Mutating a Minibinder Against a DUF732 Protein

The target was a DUF732 domain-containing protein from Streptosporangiales, possibly a single domain of it.

Target sequence: MLGATACGSEGGTSASSARPSKSSSAQAPKREAPIETGIPPSPGARARAAYLAALQAIDPEIVHGKPDKAIDRGRNQCTSVKSRPGDRAYLLKTTNIRFTAPGHSQGFGAAKAQRILKAVRAYICPTY

The starting design was a 64-residue minibinder: QDFEFASSRLFRIYNRAERRYERFLGRGSERYLRFRNRLIDFLIERPGASADEIFRSIRRFFRQ

Backbone model:
Amino acid sequence: MLGATACGSEGGTSASSARPSKSSSAQAPKREAPIETGIPPSPGARARAAYLAALQAIDPEIVHGKPDKAIDRGRNQCTSVKSRPGDRAYLLKTTNIRFTAPGHSQGFGAAKAQRILKAVRAYICPTY
Amino acid sequence: QDFEFASSRLFRIYNRAERRYERFLGRGSERYLRFRNRLIDFLIERPGASADEIFRSIRRFFRQ
């Protein structure tokens, strides 16, 4: 039991505990989507679930078994929202371009694009 | 309401590039998301861009 004995402390404690312990967690994964680009981070679990449910209610083909892609498309759409928050025509156009699916190669149309945009604003970038 | 659809050509270019570069740049990566933003802005601002102009814009992104 070498526990707290001073005899062997040099091998265990002296080498690293003072210097590296202060920096090892600097690589936190929270930094994957920096705010400086206008692309928000992925939403937390509750907002993610609400976003995906909203998209499902609009048309199940919007997500089409690819929830992470639907979230990333929403994150990208948030940059358009930040850039031109009052330009409805631009926001609907960019939403319709970004959100496509098999059988909907030219988007889901104006009515569904408006509902998709509303879900993006509510759940992906509510503070924009 | 005043809704403007992109041409089928622009949809095809954007969707093909999205699929092609997702694997190359990594799903969800910042570089991939910035690439998608760069491409959509170019296509909207240059709706008549030639294939060569579009390809050159993509290549310029990858030279950064």
């Amino acid at each position: 039991m070498l526990g707290a004995t001073a005899c062997g402390s040099e091998g265990g404690t002296s080498a690293s505990s003072a210097r590296p312990s202060k920096s090892s967690s600097a690589q936190a994964p929270k930094r994957e989507a920096p705010i400086e680009t206008g692309i928000p981070p992925s939403p937390g679990a509750r907002a993610r679930a609400a976003y995906l449910a909203a998209l499902q209610a609009i048309d199940p083909e919007i997500v089409h078994g690819k929830p992470d892609k639907a979230i990333d498309r929403g994150r990208n759409q948030c940059t358009s929202v930040k850039s031109r928050p009052g330009d409805r025509a631009y926001l609907l156009k960019t939403t319709n371009i970004r959100f496509t699916a098999p059988g909907h190669s030219q988007g889901f149309g104006a009515a569904k694009a408006q509902r998709i945009l509303k879900a993006v604003r509510a759940y992906i970038c509510p503070t924009y | 309401q005043d809704f403007e659809f992109a041409s089928s050509r622009l949809f095809r270019i954007y969707n093909r590039a999205e699929r092609r570069y997702e694997r190359f740049l990594g799903r969800g990566s910042e570089r991939y998301l910035r690439f998608r933003n760069r491409l959509i802005d170019f296509l909207i601002e240059r709706p008549g861009a030639s294939a060569d102009e579009i390809f050159r814009s993509i290549r310029r992104f990858f030279r950064q």

The site on the target spanned a polar helical stretch (D68, K69, D72, R73, N76, T79), a second helical stretch running through L92, K93, T94, N96, I97 and R98, and loop residues including I39, T100, S105 and Q106. The binder met it with an N-terminal loop and two helices. All structures, and all verdicts on whether binding rose, fell or held, were computed rather than measured. Each mutant was made from the best design so far, the incumbent, and compared with it. Mutations always refer to the binder.

Relative to the starting design, E4D with L33Q was predicted to weaken the association greatly. E4, in the N-terminal loop, had only grazed target K93, whereas L33, in helix 2, had packed against target I39 and D72 and made a backbone hydrogen bond to N76. The mutant could not be placed with confidence. A polar glutamine may suit I39 poorly, but the two mutations could not be separated.

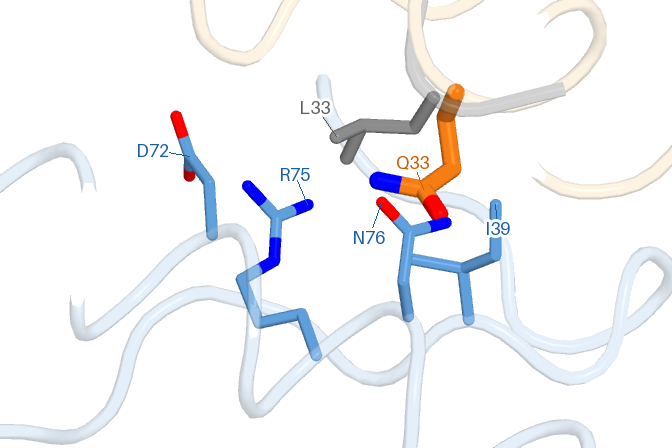
L33Q laid onto the earlier pose near target I39, D72, R75 and N76, with the old side chain gray, the new one orange and target residues blue. Only one of the repeated predictions is pictured each time, with dashes for its possible hydrogen bonds; only those that persist from model to model count as bonds in the text.

For the I40S mutant, expected binding was much weaker than the incumbent's. I40, in helix 2, had rested against target T94, I97 and R98, and with serine no reliable pose emerged. This patch probably needs a nonpolar side chain large enough to cover it.

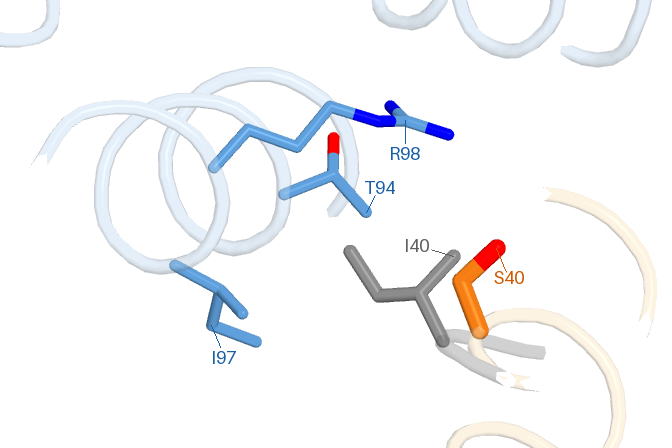
I40S laid onto the earlier pose, beside target T94, I97 and R98.

L33P sent predicted binding sharply down and left the binder's placement uncertain. Proline gives up leucine's reach toward target I39, and because it lacks an amide hydrogen it may also have distorted the helix whose backbone had bonded to target N76.

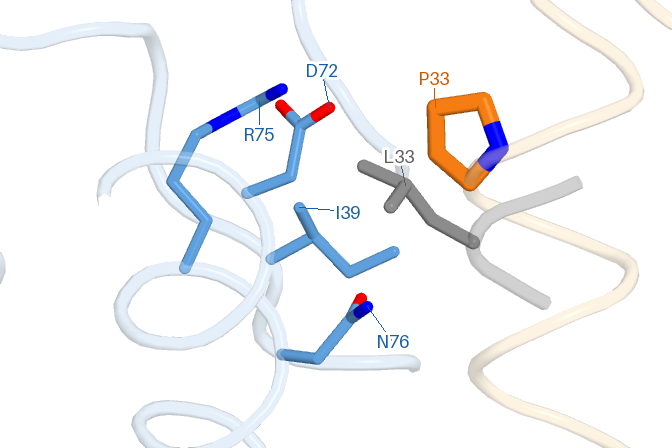
L33P near target I39, D72, R75 and N76.

When introduced into helix 1, N15Q impaired modelled binding. Asparagine had hydrogen bonded to the backbone of target S105, and the mutant yielded no trustworthy pose. Glutamine offers the same amide one carbon farther out, so the position appeared sensitive to length.

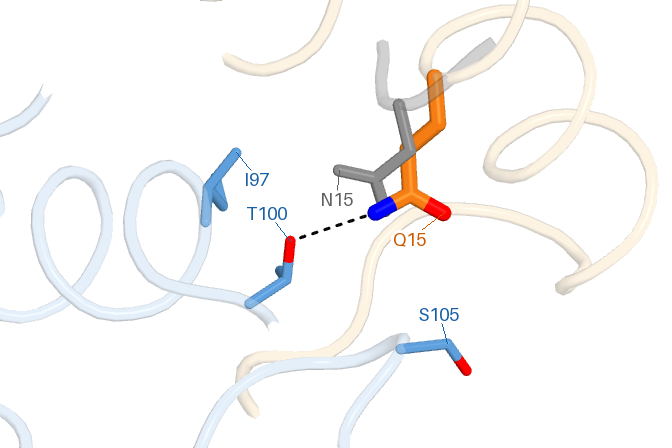
N15Q beside target I97, T100 and S105.

With F3Y and R27Q together, predicted affinity increased. The pose shifted, and the aromatic ring at position 3 moved from target L92, N96 and A110 to K93. In the loop between the helices, R27 had made no lasting contact, but Q27 packed against target K69. Removing a positive charge near that lysine may have helped, although neither mutation was tested alone. This mutant became the incumbent.

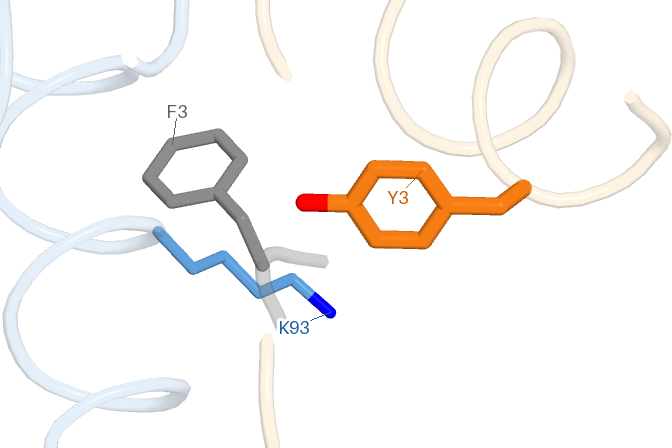
F3Y beside target K93, with the old binder laid onto the new pose.

R38W with I40E gave a large predicted loss of affinity. Position 38, in helix 2, had no stable target contact as either residue. E40 formed a salt bridge with target R98 but gave up isoleucine's packing on T94 and I97, and in the shifted pose binder R36 and N37 lost their hydrogen bonds to target N76. As with serine, lost nonpolar packing was a plausible cause, though R38W may have contributed.

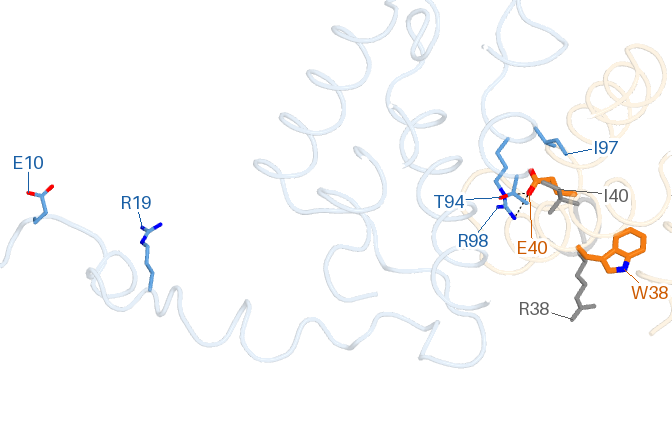
I40E and R38W, with target residues including T94, I97 and R98.

Relative to the incumbent, F11A was predicted to strengthen the association. This helix 1 phenylalanine had packed against target N96, I97 and Q106, and alanine kept the latter two. As the binder resettled, its S7 hydrogen bonded to target N96 and its R12 made a backbone-to-backbone bond with target S105, while N15's bond to S105 and I40's contact with T94 were lost. The bulky ring may have obstructed a better fit. F11A was carried forward.

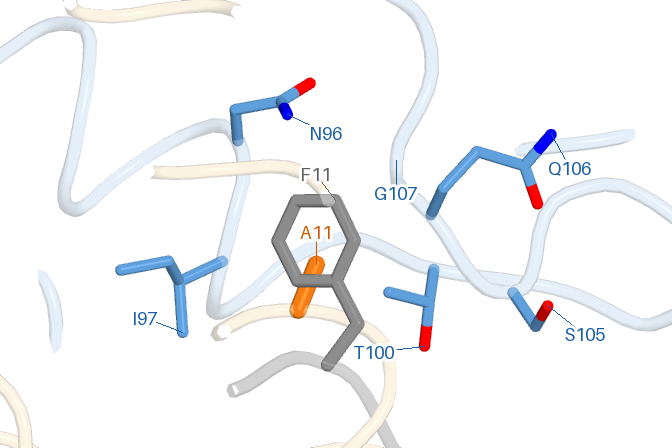
F11A among target N96, I97, T100, S105, Q106 and G107.

For the E18W mutant, expected binding was on par with the incumbent's. E18, in helix 1, had formed salt bridges with target K69 and R73, whereas tryptophan found no steady partner. The pose changed, loosening contacts with target N96 and I97 but bringing binder D2 to target H64 and K66, which perhaps compensated. The incumbent was retained.

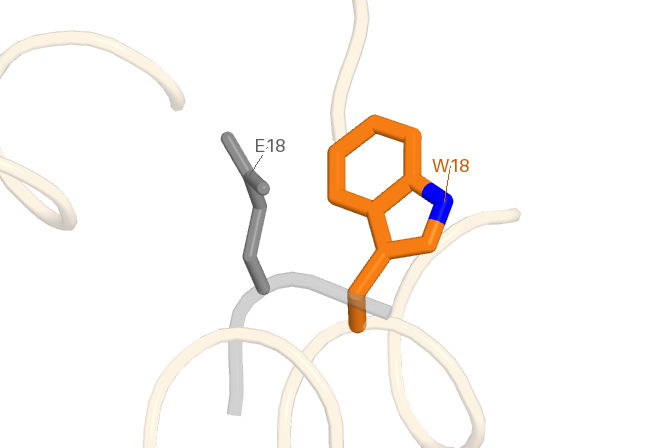
E18W, with the old binder laid onto the new pose and no target residue close enough to draw.

L33H with N37P drove predicted binding far down, and no dependable pose was found. L33 had contacted target D72 and N76, while N37, one helical turn along, had hydrogen bonded to target N76, T79 and R98. Proline cannot reproduce that network and tends to break helices, but histidine could also have been responsible.

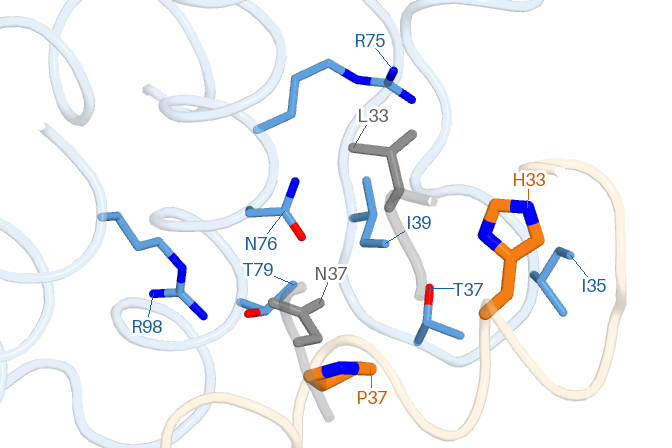
N37P and L33H, with target residues including I39, N76, T79 and R98.

When introduced together, Y3F and R36M had no appreciable effect on modelled binding. The ring at position 3 moved from target A110 to K93. R36, in helix 2, had packed on target N76 while lying near the like charges of K69 and R73, and methionine only brushed N76. Relief of repulsion and a new hydrogen bond from binder D41 to target Y90 may have offset the lost packing. Neither mutation was kept.

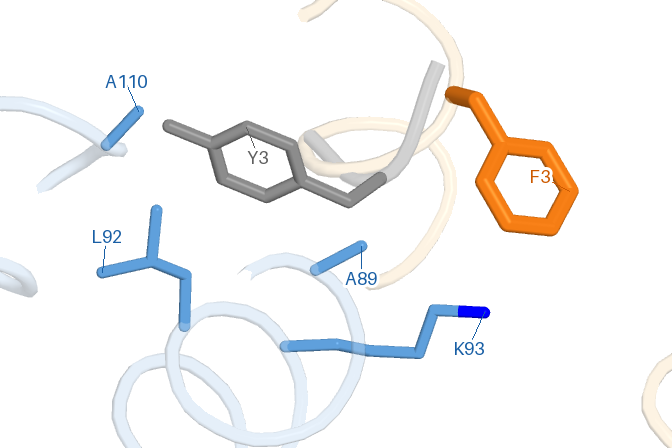
Y3F near target A89, L92, K93 and A110.

With L10E, predicted affinity increased greatly. L10, in helix 1, had packed against target I97, yet glutamate made no persistent contact. Instead the pose shifted, and the binder's S7 bond to target N96 and A11's packing gave way to new contacts from its N-terminal loop. Y3 made a backbone hydrogen bond to target N96 and packed on G109, and E4 packed on Q106. The benefit therefore seemed indirect, with the loss of leucine perhaps freeing the loop to seat itself. This mutant became the incumbent.

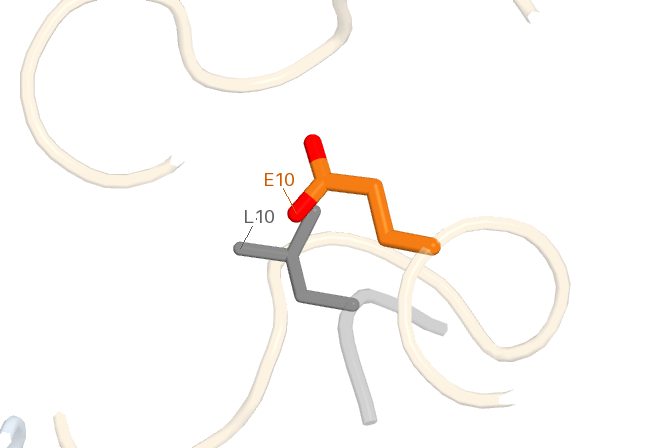
L10E, with the old binder laid onto the new pose and no target residue near enough to show.

I40R gave a large predicted loss of affinity and no convincing pose. Isoleucine had packed against target I97 and R98, and arginine would bring a like charge to the latter. Small polar, acidic and basic replacements had now all fared badly, suggesting a need for compact hydrophobic bulk.

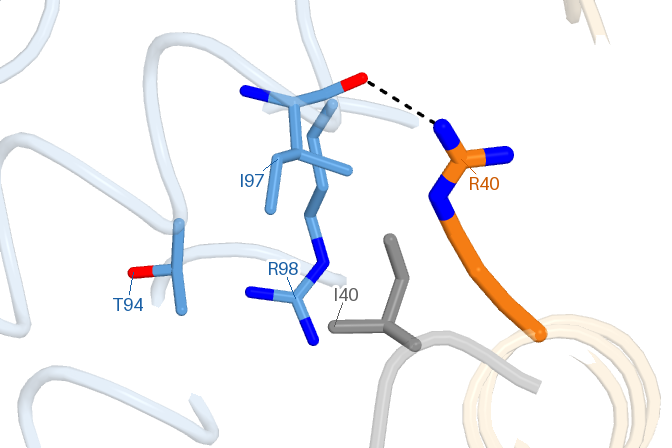
I40R beside target T94, I97 and R98.

Relative to the incumbent, E4L was predicted to weaken the association greatly. E4 now made a backbone hydrogen bond to target K93 and packed on Q106. Leucine held neither contact, and in the altered pose binder Y3 lost target L92 and N96, while F5 lost I97. Glutamate's combination of length and polarity may help position the loop, a reading consistent with the earlier mutant containing E4D.

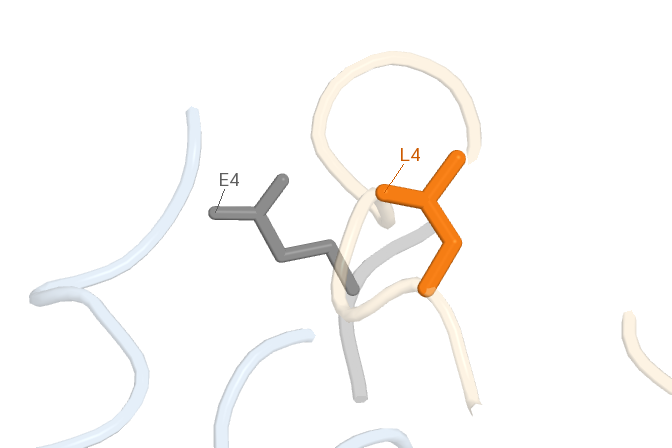
E4L, with the old binder laid onto the new pose and no target residue within drawing range.

For the G28L and R36K double mutant, expected binding was much weaker than the incumbent's. G28, in the connecting loop, had made a backbone hydrogen bond to target D72, which leucine lost. R36 had hydrogen bonded to target N76 and the D72 backbone, whereas lysine merely packed on N76. The pose shifted, and Y3 and E4 lost contacts too. Because methionine at 36 had been tolerated in an earlier background, losing glycine's flexibility was a reasonable but unproven explanation.

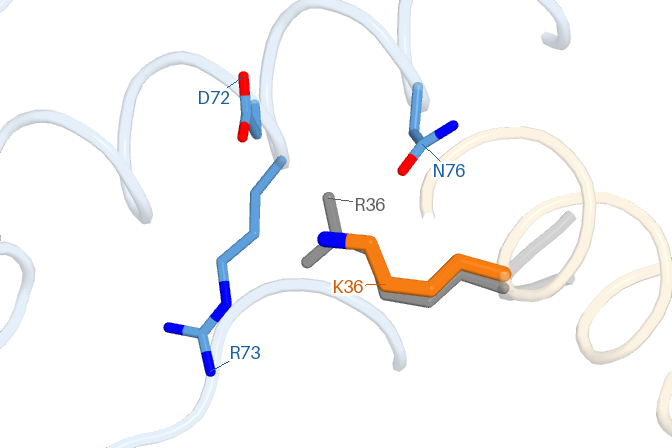
R36K beside target D72, R73 and N76.

F5Q sent predicted binding steeply down. F5 had packed against target I97 and Q106, with a backbone hydrogen bond to Q106, and glutamine kept none of this. The binder shifted, and a new salt bridge from its E10 to target K93 evidently did not compensate. The phenyl ring probably anchored the N-terminal loop.

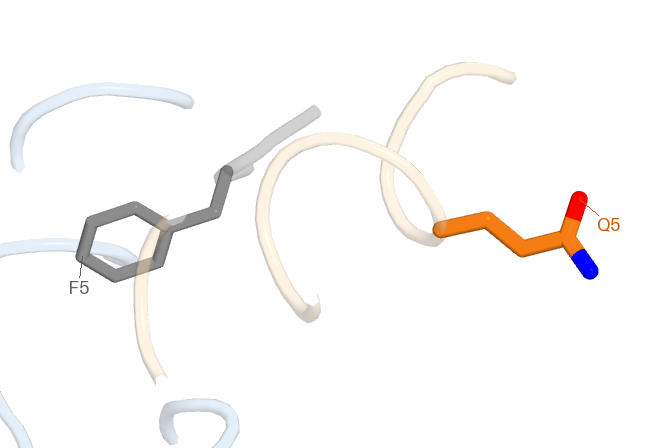
F5Q, with the old binder laid onto the new pose and no target residue close enough to appear.

When introduced together, Y3D and L33K severely impaired modelled binding. Y3 had packed on target L92, G109 and A110, but aspartate disengaged, and binder E4 and F5 lost contacts as the pose moved. K33 still touched target I39 and kept the backbone bond to N76, but placed its positive charge near R75. Either mutation could have been costly, since both put a charge against a partly nonpolar surface.

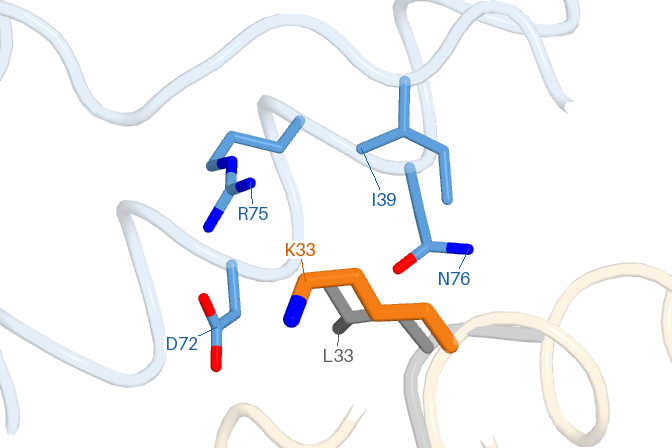
L33K near target I39, D72, R75 and N76.

The best design overall carried F3Y, L10E, F11A and R27Q. It had a confidently modelled interface and was predicted to bind far better than the starting design.

Final sequence: QDYEFASSREARIYNRAERRYERFLGQGSERYLRFRNRLIDFLIERPGASADEIFRSIRRFFRQ

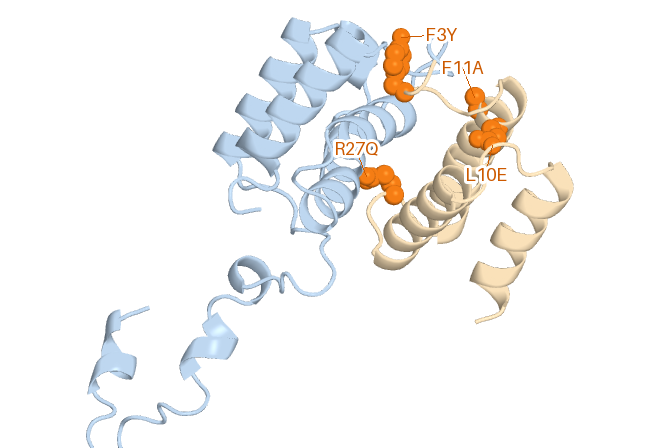
The final complex, with the target pale blue, the binder pale orange and the side chains that differ from the start as orange spheres.

The predictions favor an N-terminal loop lying against the target, with an aromatic residue at binder position 3 over target L92, G109 and A110, glutamate at 4 by Q106, and phenylalanine at 5 on I97. In helix 1 they favor glutamate at 10 and alanine at 11 over larger hydrophobic residues, and asparagine at 15 for target T100 and S105. Binder E18 and E22 complement target K69, although E18 was replaceable in an earlier pose. Binder Q27 and G28 supply hydrogen bonds to target D68 and D72.

In helix 2, the models favor leucine at 33 against target I39, isoleucine at 40 against I97 and R98, and asparagine at 37 bonding to N76, T79 and R98. Binder R36 adds bonds to target D72 and N76, and binder I44, never varied, covers target K93 and T94. The predictions argue against proline in this helix, against lengthening N15, and against polar or charged replacements at 5 and 40 and, less certainly, at 3 and 33.